Side-chain replacements in a nanobody against a DUF424 protein

The target is a DUF424 domain-containing protein from Thermoproteota, and the binder is a 125-residue nanobody. All structures and binding outcomes here are computed predictions, not measurements.

Target sequence: MQEPLVYMKVFEVNGEKLVAICDEEVLGARLKEDKITLYVDPNFYGERLVPLSVALEEAKTATLLNLVGENIVNAAVREGLVHPQAILRVQGVPHAQVIRMTW

Starting design: DVQLVESGGGLVQPGGSLRLSCAASGFTFSFSDMGWFRQAPGKEREFIGAIDPPGSLIYYADSEQGRFTISRDNSKNTLYLQMNSLRPEDTAVYYCAKLRGVRGLPSSGEDVDYWGQGTLVTVSS

Modelled complex:
């Protein structure tokens, strides 16, 4: 069984860990809807292409998650990492950001 | 100590432009949602827009009419507001804000973790 591949980049600064993940097909997309713009920046998301399950495990230890795309966002909801009310769609593409520390 | 120091305000003629800067320190700027607000004399503080950590997602208030652009430079810990086609009603103290980072995009002052000190923009002949 082949699972979707996603791009993932991990940032660690000052004891905080940000994990940026986007679906393979949305990397580099420039999206605009109403008063919202979203650029799925390869410099922010596009470090490693990994199976979705690998990205989800990395996400579980993040202090901040930044997710773009139907595959990763839906999977994160199923895993309890993302609340559906935190999802913002831009031209149909879902974006979610989860902060485990608000400081 | 968290510090947000705005600069670039001043007197400008109607139709003119200004670029505001906000120098940030005391927190991980590159991991923070940031926003701009303004307060005109006698009015409540008004949301202008917000930007996520990489500058990938940018959201503007419903009242914004495309004259303002928010950007950031994480290598310089600086948030920017480019204001074009300025009008007398844009006269206000402009505030940089570190946002608390609630689920979804922040949209009000209740989402603000720390406020900057403000910079005055006066649009007048």
């Amino acid at each position: 069984m082949q699972e979707p591949l996603v791009y993932m980049k991990v940032f660690e600064v000052n004891g905080e860990k940000l994990v940026a993940i986007c679906d393979e097909e949305v990397l580099g997309a420039r999206l605009k809807e109403d008063k919202i713009t979203l650029y799925v920046d390869p410099n922010f998301y596009g470090e490693r292409l990994v199976p979705l399950s690998v990205a989800l495990e990395e996400a579980k230890t993040a202090t901040l998650l930044n997710l773009v795309g139907e595959n990763i966002v839906n999977a994160a909801v199923r895993e309890g990492l993302v609340h559906p009310q935190a999802i913002l769609r831009v031209q149909g593409v879902p974006h979610a950001q989860v902060i485990r520390m608000t400081w | 100590d968290v510090q947000l120091v705005e600069s670039g305000g001043g007197l400008v003629q109607p139709g003119g432009s200004l670029r505001l800067s906000c120098a940030a320190s005391g927190f991980t700027f590159s991991f923070s949602d940031m926003g701009w607000f303004r307060q005109a004399p006698g009015k409540e503080r008004e949301f202008i827009g917000a930007i996520d950590p990489p500058g990938s997602l940018i959201y503007y208030a419903d009242s914004e009419q495309g004259r303002f652009t928010i950007s950031r430079d994480n290598s310089k810990n600086t948030l920017y507001l480019q204001m074009n086609s300025l009008r007398p009603e844009d006269t206000a103290v402009y505030y940089c804000a570190k946002l608390r980072g609630v689920r979804g995009l922040p949209s009000s002052g209740e989402d603000v973790d720390y406020w900057g000190q403000g910079t005055l923009v006066t649009v007048s002949s």

Numbering runs sequentially along each chain, without an antibody scheme.

The starting design lays CDR2 alongside a target strand, where binder Ser56, Ile58 and framework Tyr60 form backbone hydrogen bonds with target Tyr39, Thr37 and Lys35, respectively. Binder Leu57 rests on target Ile36, Leu38 and Leu88, and binder Asp52 hydrogen-bonds to target Asn66. In CDR1, Thr28 and Phe31 cover the area around target Val13, while binder Asp33 bonds to target Gln97. CDR3 meets the target through its Arg103 and Leu105. Each round makes replacements in the working design, the best so far, which at first is this one.

1. Leucine 57 to phenylalanine, arginine 100 to tyrosine and arginine 103 to valine together likely lose to the working design on predicted binding. Phe57 keeps the leucine's partners and adds target His95. In CDR3, however, Tyr100 gives up a faint contact with target Ile99, and Val103 reaches target Ala86 but no longer His83. The loss cannot be assigned to any one replacement, and none is kept.

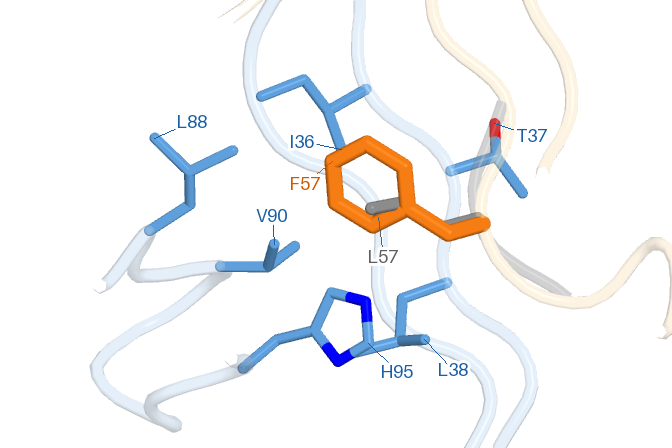
Leucine 57 to phenylalanine, with the old side chain in gray, the new in orange, and target residues including Ile36, Leu38, Leu88 and His95 in blue. Each close-up shows one of several predicted models, with close polar atoms joined by dashes; the text goes by what most predictions agree on, which may be fewer bonds.

2. The leucine 105 to valine variant ranks about level with the working design for predicted binding. The shorter CDR3 side chain loses its steady contact with target Leu88, which suggests that this contact contributes little. Leucine stays.

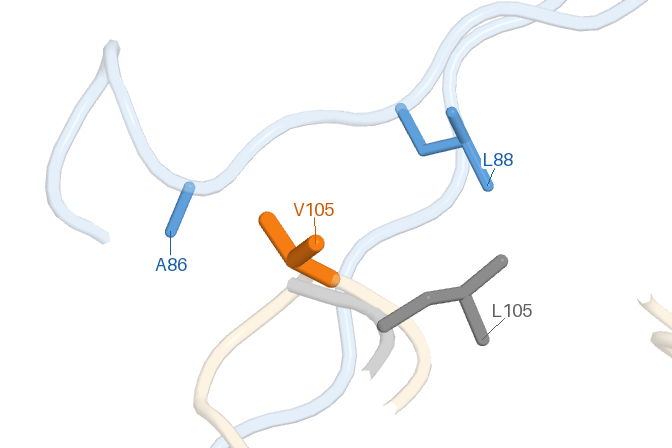
Leucine 105 to valine, with target Ala86 and Leu88.

3. With serine 56 to phenylalanine, the modelled association seems to deteriorate. The backbone pairing with target Tyr39 survives, and the ring lies against target Tyr39, Asp41 and Phe44. But the serine hydroxyl's bond to the Tyr39 backbone is gone, and binder Arg103 leaves target Ala86. A well-placed hydrogen bond may be worth more here than added surface, and serine stays.

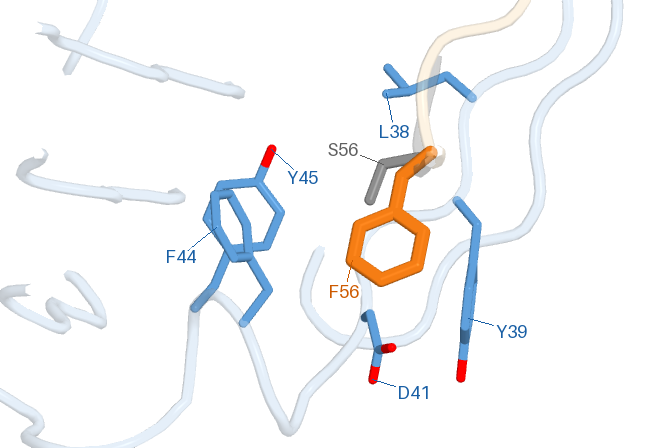
Serine 56 to phenylalanine, with target Tyr39, Asp41 and Phe44.

4. Aspartate 52 to proline, tyrosine 59 to proline and arginine 100 to lysine are predicted to lose heavily to the working design. The old residues bonded to target Asn66, leaned on Ile36 and grazed Ile99, respectively. The variant cannot be placed reliably, so its contacts are unknown. Proline restricts the backbone and lacks an amide hydrogen, so adding two could distort CDR2. The set is dropped.

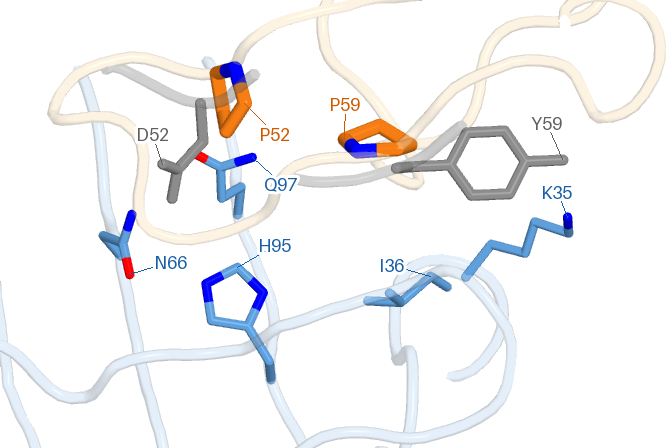
Aspartate 52 and tyrosine 59 to proline, with target Ile36, Asn66 and His95.

5. The variant with leucine 57 to proline, lysine 98 to glutamine and glycine 101 to valine ranks lower for computed binding. Pro57 touches target Leu38, Leu88 and His95 but loses Ile36. In CDR3, position 98 still has no stable partner, while Val101 settles on target Gln97 and Ile99. Binder Asp52 loses its bond to target Asn66, and binder Ser56 its backbone pairing, perhaps because proline disturbs the strand. None is kept.

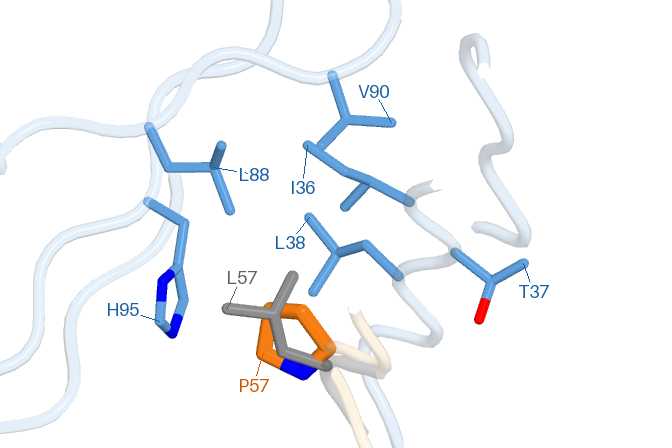
Leucine 57 to proline, with target Ile36, Leu38, Leu88 and His95.

6. With proline 53 to asparagine, the predicted association seems to improve. Proline simply rested against target Gln97, whereas the new CDR2 amide hydrogen-bonds to target Asn66. Neighbouring binder Asp52 also gains a bond to target His95. This polar patch appears to reward a polar partner, even though binder Asp62 now sits near the like-charged target Asp34 and binder Phe31 leaves target Lys17. Asn53 enters the working design.

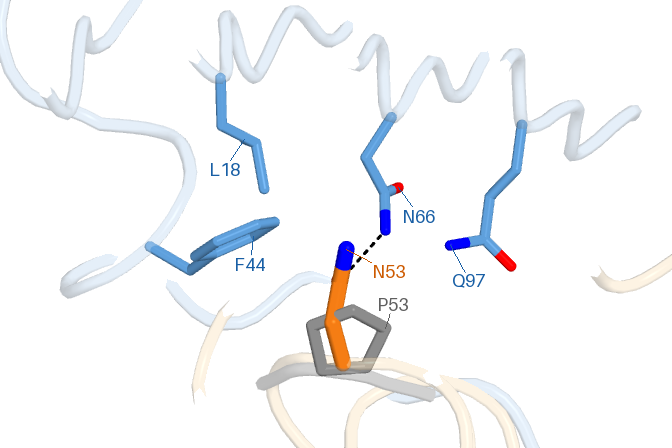
Proline 53 to asparagine, with target Phe44, Asn66 and Gln97.

7. Phenylalanine 31 to histidine, isoleucine 58 to leucine and tyrosine 59 to asparagine likely lose by a wide margin on predicted binding. Phe31 lay among target Phe11, Val13, Glu16, Leu18 and Leu64, while binder Ile58 paired with target Thr37 and binder Tyr59 covered target Ile36. No trustworthy arrangement emerges for the variant. More polar side chains may suit these largely hydrophobic surfaces poorly, but the effects cannot be separated. All are discarded.

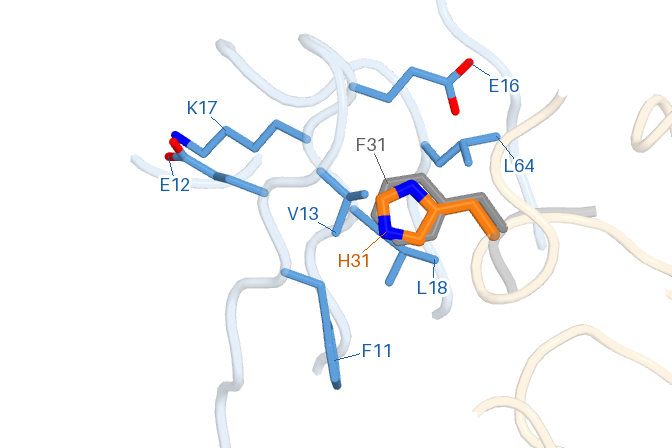
Phenylalanine 31 to histidine, with target Phe11, Val13, Leu18 and Leu64.

8. The isoleucine 58 to methionine variant ranks below the working design for predicted binding. The backbone bond to target Thr37 persists and binder Phe31 regains target Lys17, but the bonds from binder Asp52 to target His95 and binder Glu64 to target Lys35 disappear. Isoleucine branches at its beta carbon, which favors strand geometry, so it may steady this segment better than flexible methionine. Isoleucine stays.

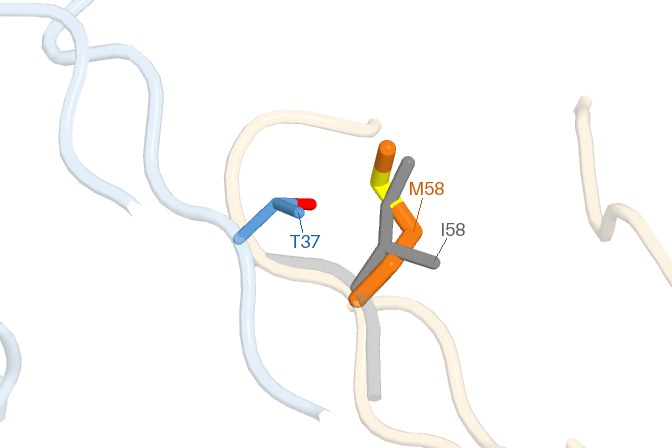
Isoleucine 58 to methionine, with target Thr37.

9. With proline 54 to asparagine, the modelled association seems to hold. Either CDR2 residue sits against the helical target Phe44, and binder Phe31 again picks up target Lys17. Unlike its neighbour at 53, this amide finds no hydrogen bond, which may be why it adds nothing evident. Proline stays.

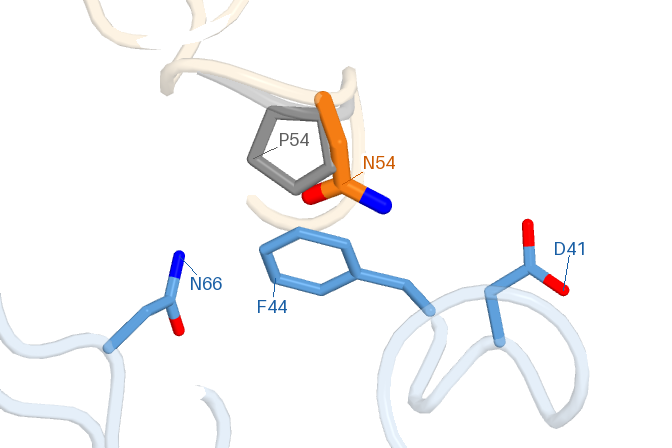
Proline 54 to asparagine, with target Asp41, Phe44 and Asn66.

10. Isoleucine 58 to phenylalanine is expected to lose badly to the working design on binding. The backbone bond remains and the ring adds contact with target Thr37. Elsewhere, binder Asp52 and Leu57 both part from target His95, and binder Asn53 loses its bond to target Asn66. As with methionine, a side chain without beta branching seems to unsettle the rest of CDR2. It is not kept.

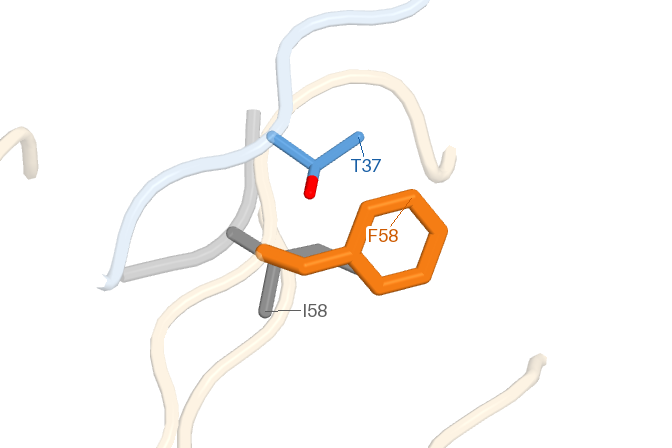
Isoleucine 58 to phenylalanine, with target Thr37.

11. The aspartate 33 to asparagine variant ranks above the working design for computed binding. This CDR1 position hydrogen-bonds to target Gln97 before and after, and binder Asn53 now bonds to Gln97 too. Asparagine keeps aspartate's size while removing its charge and adding a hydrogen-bond donor, which plausibly suits a cluster of neutral amides. Asn33 is carried forward with Asn53.

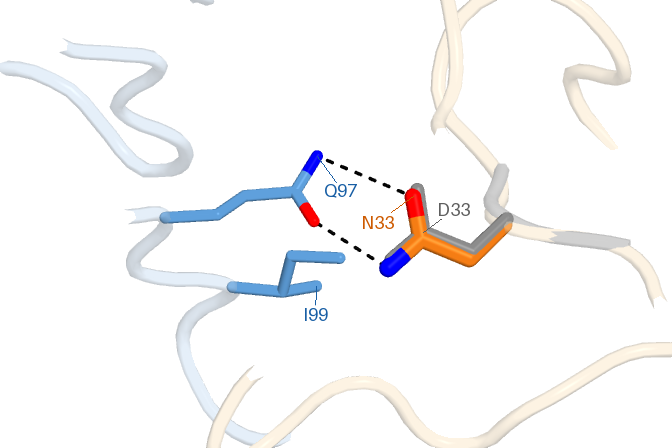
Aspartate 33 to asparagine, with target Gln97 and Ile99.

12. With leucine 105 to valine, now in the updated working design, the predicted association seems unchanged. Here leucine only grazes target Leu88 and valine sits more firmly on it, the reverse of round 2. Both ties suggest that this contact alone decides little. Leucine is retained.

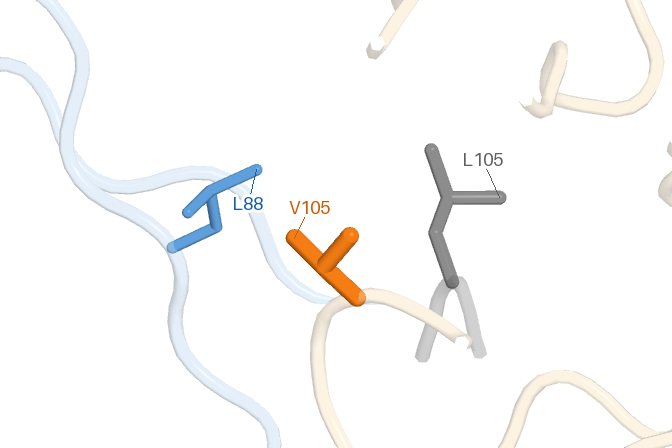
Leucine 105 to valine, with target Leu88.

13. Proline 106 to asparagine likely ties with the working design on predicted binding. Neither residue makes lasting contact with the target from this part of CDR3, consistent with a tolerant position. The working design is unchanged.

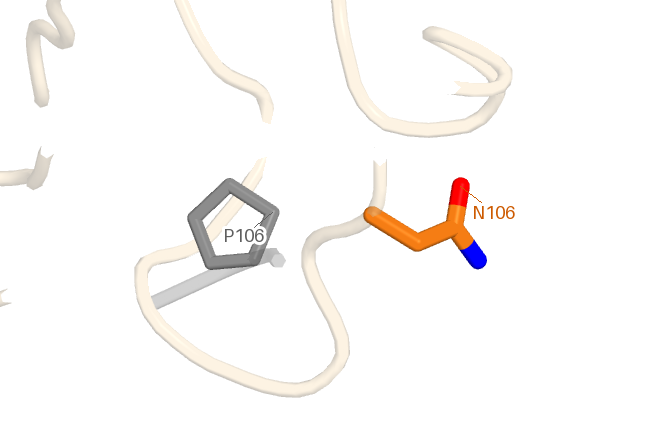
Proline 106 to asparagine, with the old binder laid onto the new pose and no target residue near enough to draw.

14. The variant with asparagine 53 to phenylalanine, leucine 57 to glycine and tyrosine 59 to phenylalanine ranks far lower for modelled binding. Phe53 trades bonds to target Asn66 and Gln97 for contact with Leu18, Phe44, Leu64 and Gln97. Gly57 leaves the leucine's hydrophobic site nearly empty, and Phe59 keeps target Ile36 but loses Lys35. Binder Asp52 also loses its hydrogen bonds, and binder Thr28 slips off target Val13. The new ring's contacts apparently cannot offset so much disruption, and the set is dropped.

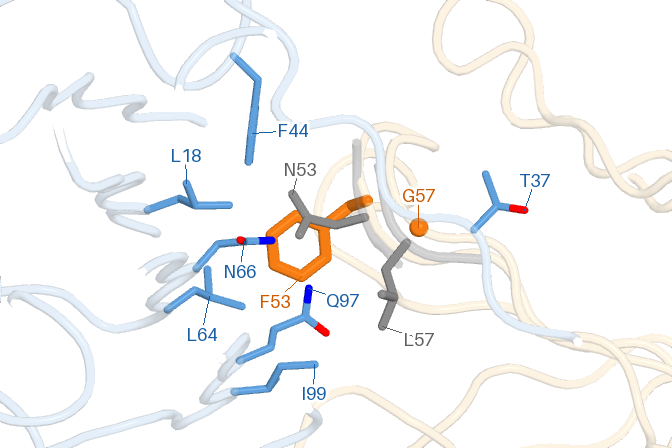
Asparagine 53 to phenylalanine and leucine 57 to glycine, with target Leu18, Thr37, Phe44, Asn66 and Gln97.

15. With phenylalanine 31 to isoleucine, isoleucine 58 to tryptophan and arginine 100 to lysine, the computed association seems to deteriorate sharply. Ile31 keeps target Glu16 and Leu64 but misses Phe11, Val13 and Leu18. Lys100, like arginine, merely brushes target Ile99. Trp58 keeps its backbone bond and spreads over target Thr37 and Tyr39, yet binder Asn53 loses its hydrogen bonds and binder Asp52 lets go of target His95. This echoes round 10, though the smaller residue at 31 may also matter. None is kept.

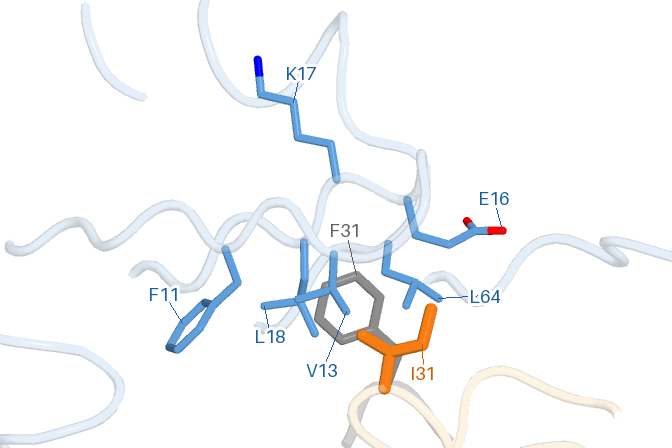
Phenylalanine 31 to isoleucine, with target Phe11, Val13, Glu16, Leu18 and Leu64.

16. Glycine 104 to isoleucine likely draws level with the working design on predicted binding. Glycine skimmed target Ala86 and Gln97, and isoleucine skims only Gln97. Nearby in CDR3, Val102 gains contact with target Gln97 and Val98, while binder Asp62 meets target Lys35. These additions bring no clear benefit, so glycine stays.

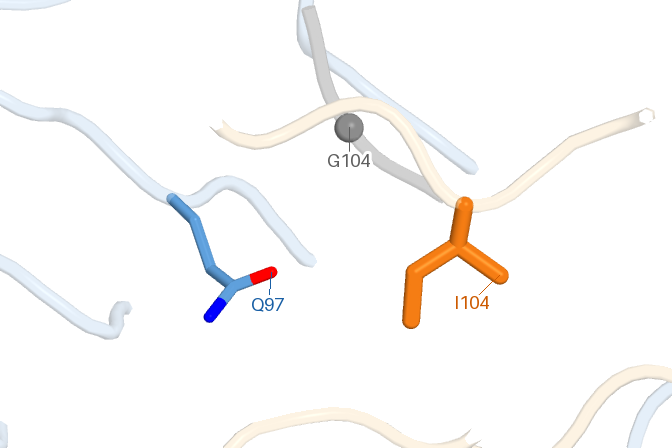
Glycine 104 to isoleucine near target Gln97, with the old binder laid onto the new pose.

17. The variant with threonine 28 to isoleucine, asparagine 53 to proline and glycine 104 to isoleucine ranks lower for predicted binding. Ile28 keeps target Val13 and adds Glu16, but lacks the hydroxyl to bond with Asn14. Pro53 gives up the bonds to target Asn66 and Gln97, and binder Asp52 loses target His95. Ile104 has no steady partner, though the gains at binder Asp62 and Val102 recur. Round 6 makes proline a likely contributor, while the effect of Ile28 is unresolved. The set is discarded.

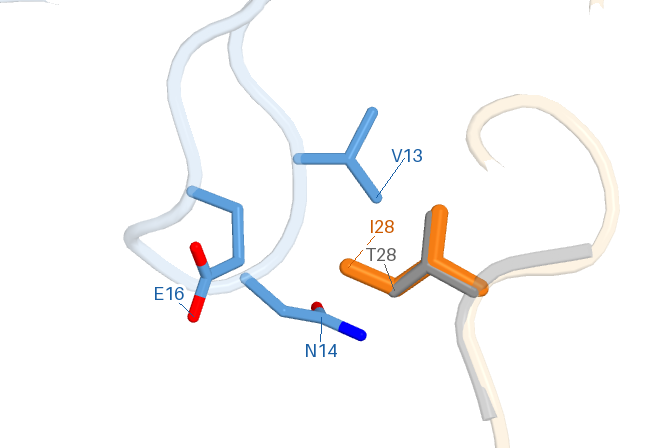
Threonine 28 to isoleucine, with target Val13, Asn14 and Glu16.

18. With glycine 104 to isoleucine, leucine 105 to valine and proline 106 to asparagine, the modelled association seems to improve. Ile104 grazes target Gln97, Val105 firms up the contact with target Leu88, and Asn106 has no steady partner. Binder Val102 gains target Gln97 and Val98, but it did so in round 16 too, so the contacts do not explain the gain. Each replacement tied alone, and together they may favor a better-fitting loop shape. All three are kept.

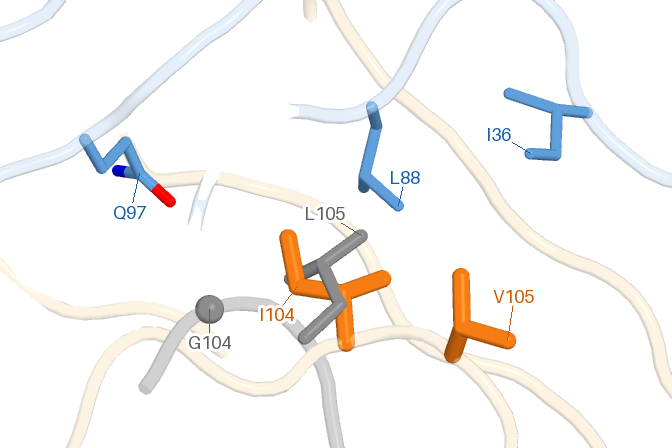
Leucine 105 to valine and glycine 104 to isoleucine near target Ile36, Leu88 and Gln97, with the old binder laid onto the new pose.

The best design of the series carries Asn33, Asn53, Ile104, Val105 and Asn106. It ranks far above the start for predicted binding, and its interface is modelled with confidence.

Final design: DVQLVESGGGLVQPGGSLRLSCAASGFTFSFSNMGWFRQAPGKEREFIGAIDNPGSLIYYADSEQGRFTISRDNSKNTLYLQMNSLRPEDTAVYYCAKLRGVRIVNSSGEDVDYWGQGTLVTVSS

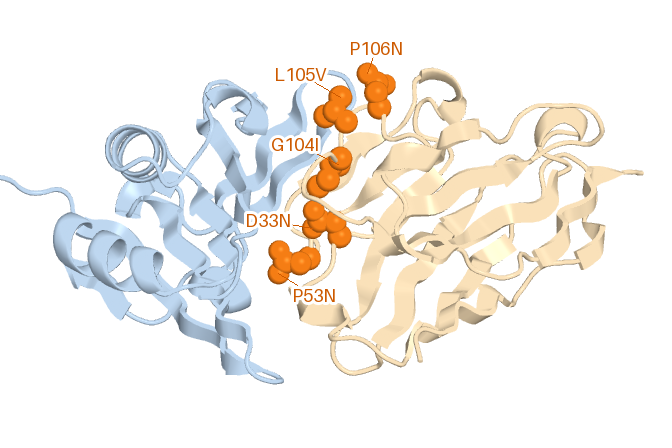
The whole final complex, with the target pale blue, the binder pale orange, and side chains that differ from the start as orange spheres.

The predictions favor a binder that pairs its backbone at 56, 58 and 60 with target Tyr39, Thr37 and Lys35. Along that stretch they prefer a small hydroxyl-bearing serine at 56 and beta-branched isoleucine at 58. Facing target Asn66, His95 and Gln97, they favor the compact hydrogen-bonding set of binder Asn33, Asp52 and Asn53.

Binder Phe31 and Leu57 cover the hydrophobic patches, supported by Thr28 and Tyr59, although these four were only replaced in combinations. Position 54 accepts proline or asparagine against target Phe44. In CDR3, Val102 lies on target Gln97 to Ile99, and binder Ile104, Val105 and Asn106 are favored only as a group.

The predictions argue against aromatic rings at 56 and 58 and, less directly, against new prolines in CDR2 or smaller side chains at 31 and 57. Above all, they disfavor extra contact gained at the cost of CDR2's hydrogen bonds.